# Fitting an antibody to the tail of an HNH endonuclease

The target, an HNH endonuclease or one domain of it, ends in an aspartate, a residue that can offer negative charge from both its side chain and the chain terminus. The binder is an antibody Fv. All structures and binding effects described here come from computation, not experiment.

Target: MKLEIELVPKTAWFTNLRSHLSKSNWDVVRKKCYAKANYKCEICGGKGTKHPVECHEIWDFGNGKITLKGLIALCPSCHEVKHIGLAGIRGRGEIALRHFMKVNGVSRQIAEQYVKEAFALYHERSKREKWELDVRYLDEYLSND

Starting antibody: VH: QVQLVQSGAEVKKPGASVKVSCKASGYTFTKHGIHWVRQAPGQGLEWIGKIRPDNGETHFNQKFEDRATLTVDRSTSTVYMELSSLRSEDTAVYYCAKRLFLSFGYWGQGTTVTVSS VL: DIQMTQSPSSLSASVGDRVTITCRTSGNVERELAWYQQKPGKAPKLLIYNADLLGDAVPSRFSGSGSGTDYTLTISSLQPEDFATYYCQHNISYPRTFGGGTKVEIK

A model of the two together, with the target as the first chain:
Amino acid sequence: MKLEIELVPKTAWFTNLRSHLSKSNWDVVRKKCYAKANYKCEICGGKGTKHPVECHEIWDFGNGKITLKGLIALCPSCHEVKHIGLAGIRGRGEIALRHFMKVNGVSRQIAEQYVKEAFALYHERSKREKWELDVRYLDEYLSND
Amino acid sequence: QVQLVQSGAEVKKPGASVKVSCKASGYTFTKHGIHWVRQAPGQGLEWIGKIRPDNGETHFNQKFEDRATLTVDRSTSTVYMELSSLRSEDTAVYYCAKRLFLSFGYWGQGTTVTVSS
Amino acid sequence: DIQMTQSPSSLSASVGDRVTITCRTSGNVERELAWYQQKPGKAPKLLIYNADLLGDAVPSRFSGSGSGTDYTLTISSLQPEDFATYYCQHNISYPRTFGGGTKVEIK
Repeated sequence: MKLEIELVPKTAWFTNLRSHLSKSNWDVVRKKCYAKANYKCEICGGKGTKHPVECHEIWDFGNGKITLKGLIALCPSCHEVKHIGLAGIRGRGEIALRHFMKVNGVSRQIAEQYVKEAFALYHERSKREKWELDVRYLDEYLSND
Repeated sequence: QVQLVQSGAEVKKPGASVKVSCKASGYTFTKHGIHWVRQAPGQGLEWIGKIRPDNGETHFNQKFEDRATLTVDRSTSTVYMELSSLRSEDTAVYYCAKRLFLSFGYWGQGTTVTVSS
Repeated sequence: DIQMTQSPSSLSASVGDRVTITCRTSGNVERELAWYQQKPGKAPKLLIYNADLLGDAVPSRFSGSGSGTDYTLTISSLQPEDFATYYCQHNISYPRTFGGGTKVEIK
């Protein structure tokens, strides 16, 4: 899948960089992320109307450890797909699913099965109560200090 | 393996200068600043300053700004800290440090500088 | 400059005790706060970064918390190897500054 869904476990809701970094460090990280992508979505090549792209974390989940593997610039529509559970709560689930289908070139049946599997993995990972966060990837983003 | 290896112990008289080296290995030397921290006997930790190896830009603790000099030899991946006009209160262990996890995750072994008449 | 007020300056505790060390900052350090352990004759070792994240191979009995100007290091069950001096340090601005240290002695 060109556009993948990555659901953060219920027990790891705190695993966003913005909540763990100072405002100044987050601003450096996100602006570098945007500029590296030339302010275009790295998945679909599109951009939003007010904000061309948003900075999204690429997490690896394994053995009680959540590791930052990268940062990706996403248009709001691709970013909404990454958070399809929240999109559903906001009444935007169908819009997000159609975007997923369009970007990946897949049928509704394939898309719905993929989403079901993504939620199954989310529920399995959410059984673990304690996670360790590793963000050493950011040392290269903030390397001038 | 990131390593910071410092030069050996120094004994100096008041008014002299000391130059401590910190040789870095195991990472891209120019991508990370090198910081200097000292610790007087029985005392806490005191930040001296840092240098960017890529362009030589420095920041100093105001306390040391007029006596401390940081320089880089990029060909040997080595930073030098020089402290002039030494006083007995400059007697300390001097450390270099590099960032990991946005904090001082790597430290040199320390260099003892003794200032006595 | 941001002043770092660490308390207590020293404490004595028994193996198995819960130990709490505090660090108060004169300005908001936005959770850019680290804790270090230092044993005699050794360089400091990073324990906690960004207020509450564990460094490499740090035992889970160590934890950090806090925000704004008030931060805490907790050792949930003190072990003999935890005899050391502990320092807080902020990374929000220059100069970097350290707390005065807390010496932990095992009874």

Numbering runs sequentially along each chain. Antibody residues are marked heavy or light, and all others belong to the target.

At the start, the terminal Asp145 forms salt bridges with heavy Lys50, heavy Arg99 and light Arg96. Heavy CDR3 lies along Arg136 to Leu142, while the light chain meets His20 to Asn25 and the region around Leu133. Each mutant is made from, and compared with, the best design so far, called the parent.

## 1. What do heavy Gly33→Thr/Lys50→Ile and light Tyr94→Phe do?

They are predicted to destabilize the complex severely, leaving no reliable pose. In the parent, heavy Lys50 binds Asp145 and the Asn144 backbone, light Tyr94 hydrogen-bonds to Asp145, and heavy Gly33 grazes it. Isoleucine and phenylalanine cannot make those side-chain bonds, so the acidic tail probably loses support.

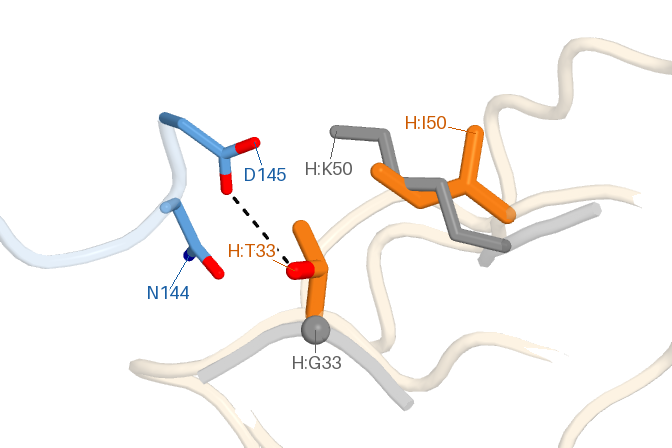
Heavy Gly33→Thr/Lys50→Ile near Asn144 and Asp145, with old side chains gray, new ones orange and target residues blue. These views use one predicted model apiece and draw its polar contacts as dashes; only those that persist from model to model count as bonds in the text.

## 2. How does heavy Gly33→Ala/Pro53→Val/Phe101→Val fare?

The modelled interface improves, and this mutant becomes the parent. Heavy Ala33 packs against Asn144 and forms a backbone-to-backbone hydrogen bond with Ser143. Heavy Val101 gives up phenylalanine's contact with Asp134 but keeps Arg136 and the backbone bond to Asp139. Heavy position 53 stays out of contact. Closer seating of the tail may outweigh the lost bonds from heavy Arg99 to Asp139.

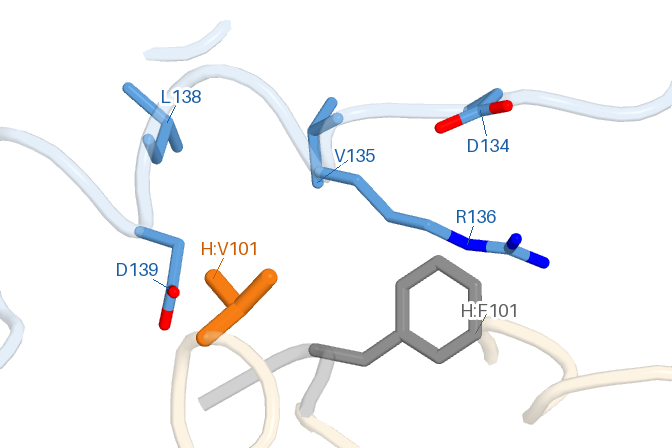
Heavy Phe101→Val beside Asp134, Arg136 and Asp139.

## 3. What follows from heavy Lys50→Ser/Asp54→Ser/Val101→Pro?

The modelled interface deteriorates sharply. Heavy Ser50 loses lysine's bonds to Asn144 and Asp145, and heavy position 54 loses a faint touch on Asn144. Heavy Pro101 packs against Asp139, Leu142 and Asn144, but proline has no backbone NH, and the hydrogen bond to Asp139 disappears. The new packing seems a poor trade for these polar bonds.

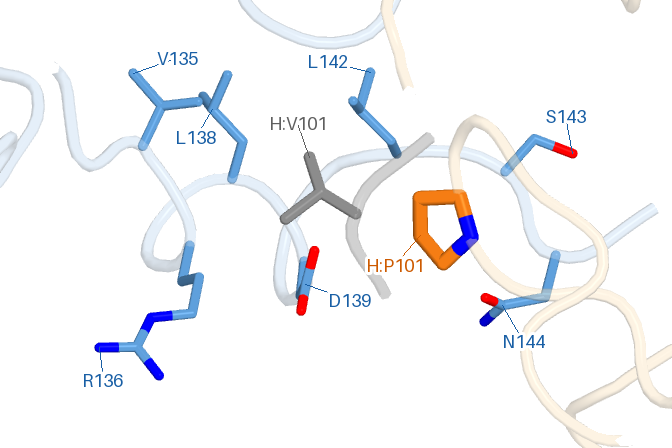
Heavy Val101→Pro with Arg136, Asp139, Leu142 and Asn144.

## 4. What about heavy Arg52→Leu/Lys98→Gly/Leu102→Tyr with light Leu53→Ile?

Strong destabilization is predicted, and no dependable pose emerges. In the parent, heavy Arg52 rests on Asn144, heavy Leu102 on Leu142 and light Leu53 on Leu133, while heavy Lys98 brushes Asp139. Tyrosine may be too bulky beside Leu142, but the cause cannot be singled out.

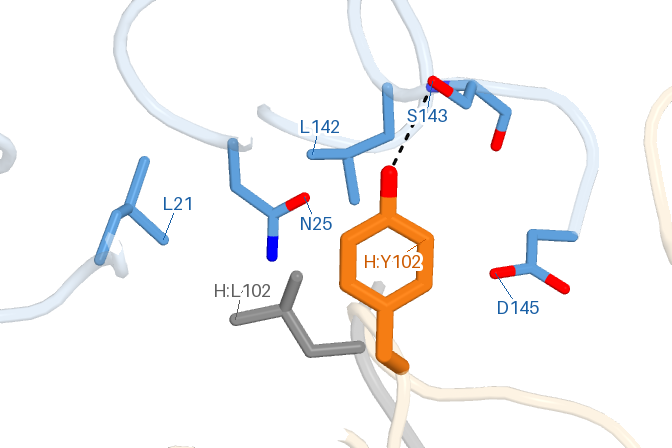
Heavy Leu102→Tyr near Leu21, Asn25 and Leu142.

## 5. How does the complex respond to light Asn50→His/Leu53→Arg/Ile92→Gln?

It is predicted to be destabilized. Light His50 keeps the bond to the His20 backbone, light Arg53 adds Phe14 to its Leu133 contact, and light position 92 shifts a glancing touch from Ser22 to Ser24. These local changes explain little. Farther away, heavy Lys50 and Arg99 lose their salt bridges to Asp145, a likelier cost.

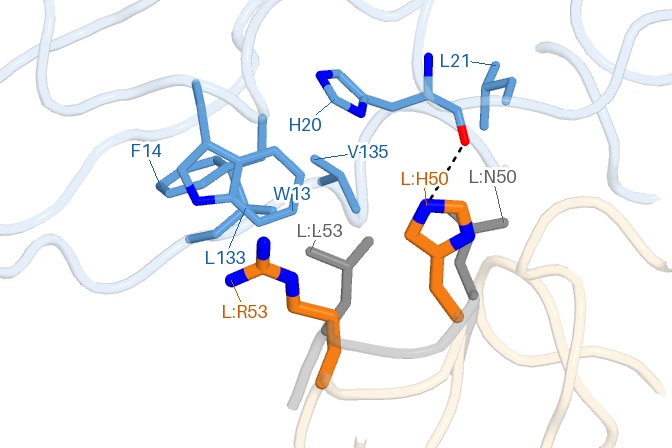
Light Asn50→His/Leu53→Arg beside Phe14, His20 and Leu133.

## 6. What is the effect of light Tyr49→Glu/Asn50→Gln/Leu53→Phe?

The modelled interface deteriorates greatly. Light Gln50 and Phe53 add packing on His20, and the latter also reaches Val135, which light Glu49 no longer touches. However, hydrogen bonds from light Asp52 to His20 and from the heavy Val101 backbone to Asp139 vanish. The larger side chains may displace their neighbours.

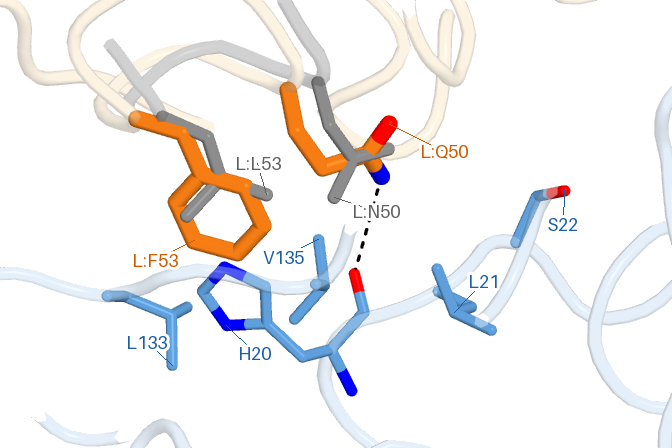
Light Asn50→Gln/Leu53→Phe against His20, Leu133 and Val135.

## 7. What happens with heavy His32→Gln/Ala33→Gln and light Glu32→Gln?

This mutant is predicted to destabilize the complex markedly. Light Gln32 preserves the bonds to Ser22 and Asn25, which points toward the heavy chain. There, Gln32 leaves Ser143, Gln33 bonds to Ser143 without alanine's backbone pairing, and Lys50 releases Asn144 and Asp145. Glutamine at heavy position 33 may crowd the tail.

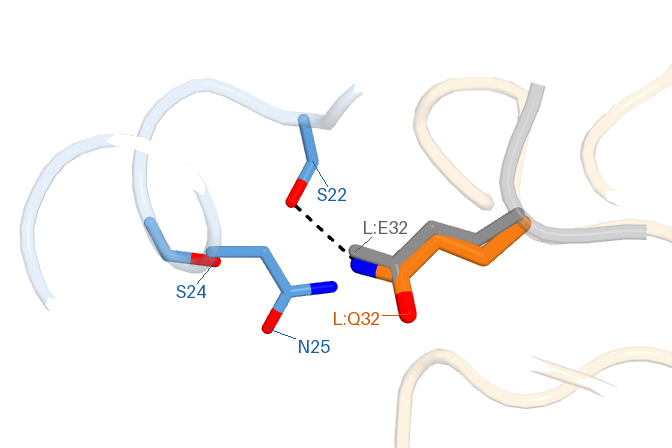
Light Glu32→Gln beside Ser22 and Asn25.

## 8. Where do heavy His32→Tyr/Leu100→Phe and light Glu32→Asp/Leu54→Arg lead?

Together they are predicted to stabilize the complex, and all are carried forward. Heavy Tyr32 keeps Ser143 and reaches Asp139 with both packing and a hydrogen bond. Light Arg54 forms a salt bridge with Glu132, where leucine made no lasting contact. Heavy Phe100 still packs on Arg136, while the shorter light Asp32 holds Asn25 but loses Ser22. The new partners for the target's acids plausibly supply the gain.

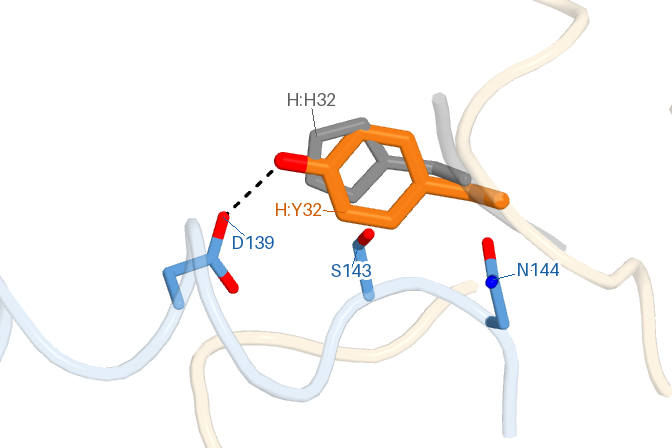
Heavy His32→Tyr with Asp139 and Ser143.

## 9. What comes of heavy Val101→Ile/Leu102→Ser and light Leu53→Gly?

The modelled interface deteriorates. Heavy Ile101 extends its packing to Leu138 and Asp139, but heavy Ser102 gives up Leu142 and most contact with Asn25, and light Gly53 leaves Leu133. Heavy Arg99 and light Arg96 also lose their salt bridges to Asp145. Removing the leucines probably costs useful hydrophobic contact.

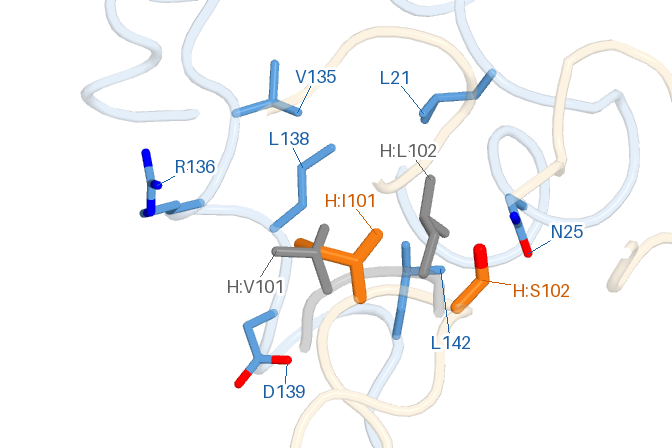
Heavy Val101→Ile/Leu102→Ser near Asn25, Leu138, Asp139 and Leu142.

## 10. What does heavy Asp54→Tyr/Arg99→Lys/Ser103→Gly do?

The modelled interface improves, making this the new parent. Heavy Lys99 retains only the salt bridge from arginine's contacts with Asp145, and heavy Tyr54 and Gly103 make no lasting contact. The benefit may be indirect: heavy Lys31 now pairs with Glu140, and heavy Ala33 and His35 engage Asp145, although light Tyr94 loses its hydrogen bond there.

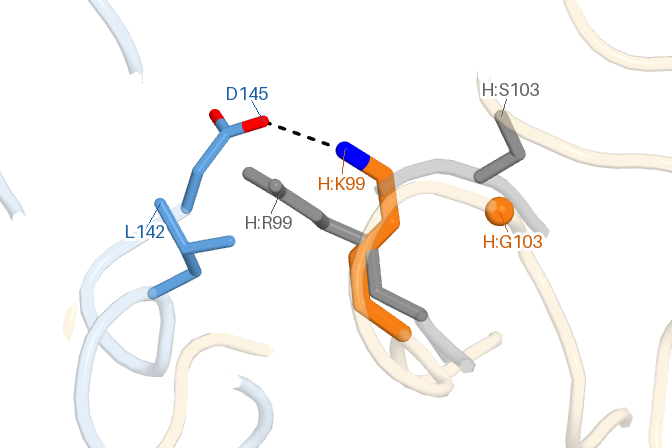
Heavy Arg99→Lys/Ser103→Gly near Leu142 and Asp145.

## 11. How do heavy Tyr32→Asp/Ala33→Phe/Tyr54→Phe and light Arg54→Tyr fare?

A large destabilization is predicted. Heavy Asp32 loses Asp139, which its charge may repel, and light Tyr54 cannot replace the salt bridge to Glu132. Heavy Phe33 packs on Asn144 and Asp145 but loses the backbone pairing with Ser143, again suggesting limited room. Heavy position 54 remains out of contact.

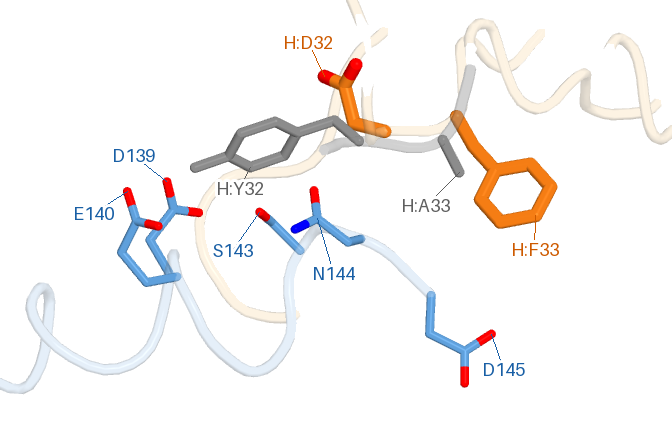
Heavy Tyr32→Asp/Ala33→Phe beside Asp139, Ser143, Asn144 and Asp145.

## 12. What follows from light Tyr49→Lys/Asn50→Met/Asp52→Val?

The modelled interface deteriorates steeply. Light Met50 packs against Phe14, His20 and Leu21, light Val52 skims Trp13, and light Lys49 loses tyrosine's faint touch on Val135. The hydrogen bonds to His20 are gone, and heavy Ala33 slips off the tail. Hydrophobic contact appears not to substitute for polar bonding here.

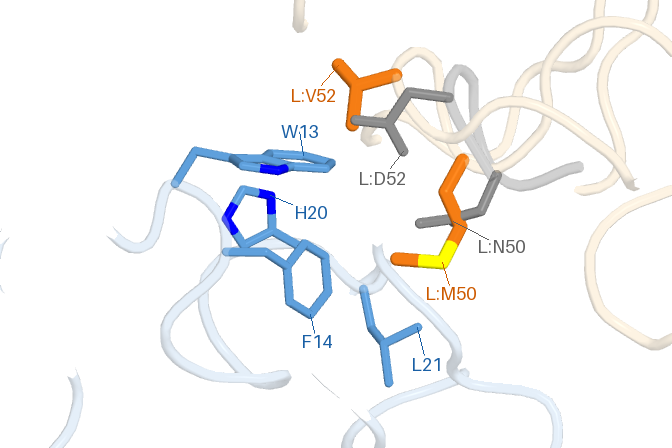
Light Asn50→Met/Asp52→Val with Trp13, Phe14, His20 and Leu21.

## 13. What about heavy Glu57→Lys with light Asp52→Asn/Ser93→Asp?

Predicted stability is essentially unchanged, and the parent is kept. Light Asn52 hydrogen-bonds to His20 as aspartate does, suggesting that this contact needs no charge. Heavy position 57 and light position 93 make no lasting target contact before or after.

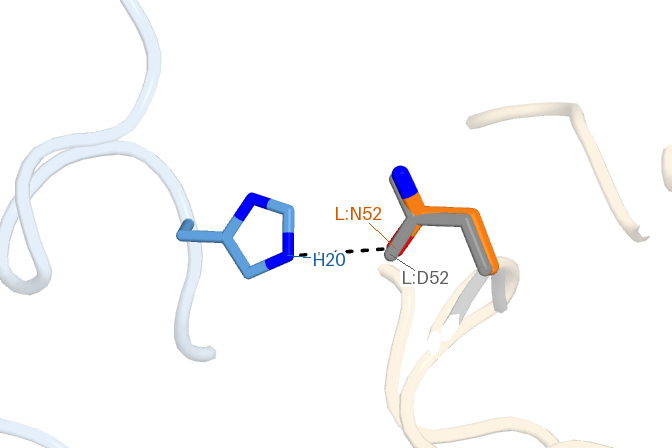
Light Asp52→Asn beside His20.

## 14. What happens with heavy Tyr32→Lys and light Glu30→Leu/Arg54→Lys/Tyr94→His?

The complex is predicted to be greatly destabilized, and the pose shifts. Heavy Lys32 forms a salt bridge with Asp139 but lacks tyrosine's packing. Light Leu30 loses Ser22 and the Lys23 backbone, light Lys54 misses Glu132, and light His94 drops a marginal contact with Asp145. A matching charge apparently cannot offset these losses.

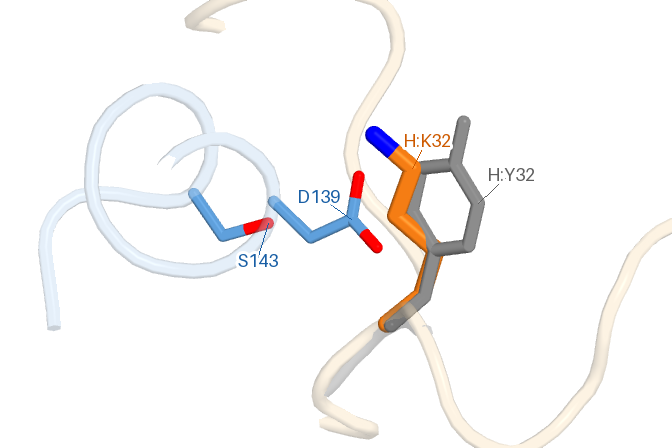
Heavy Tyr32→Lys near Asp139 and Ser143, with the old binder laid onto the new pose.

## The resulting design

Mutant 10, which also carries the mutations of mutants 2 and 8, is the best overall. Its interface is confidently modelled, and it is predicted to form a far more stable complex than the starting antibody.

Final antibody: VH: QVQLVQSGAEVKKPGASVKVSCKASGYTFTKYAIHWVRQAPGQGLEWIGKIRVYNGETHFNQKFEDRATLTVDRSTSTVYMELSSLRSEDTAVYYCAKKFVLGFGYWGQGTTVTVSS VL: DIQMTQSPSSLSASVGDRVTITCRTSGNVERDLAWYQQKPGKAPKLLIYNADLRGDAVPSRFSGSGSGTDYTLTISSLQPEDFATYYCQHNISYPRTFGGGTKVEIK

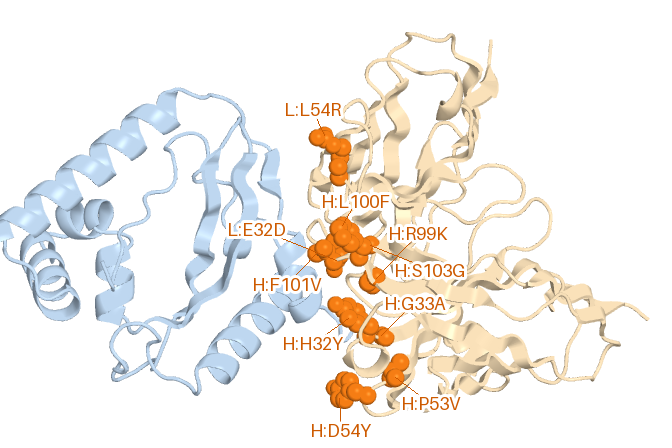
The final complex, with the target pale blue, the antibody pale orange and side chains that differ from the start as orange spheres.

## What this target wants

Every mutant combines several mutations, so preferences at single positions are inferences. The predictions favor positive side chains around Asp145, at heavy 50 and 99 and light 96. They also favor heavy Lys31 facing Glu140, light Arg54 facing Glu132, and light Asp56 facing Arg136.

Along the tail, they favor tyrosine at heavy 32, a small alanine at heavy 33 for backbone pairing with Ser143, and valine at heavy 101 with its backbone bonded to Asp139. Leucines at heavy 102 and light 53 cover Leu142 and Leu133. From His20 to Asn25, polar side chains suit light 30, 32, 50 and 52, with aspartate or asparagine at the last.

The predictions argue against removing charge near Asp145, adding bulk at heavy 33, placing proline at heavy 101, and trading the hydrogen bonds to His20 for hydrophobic packing.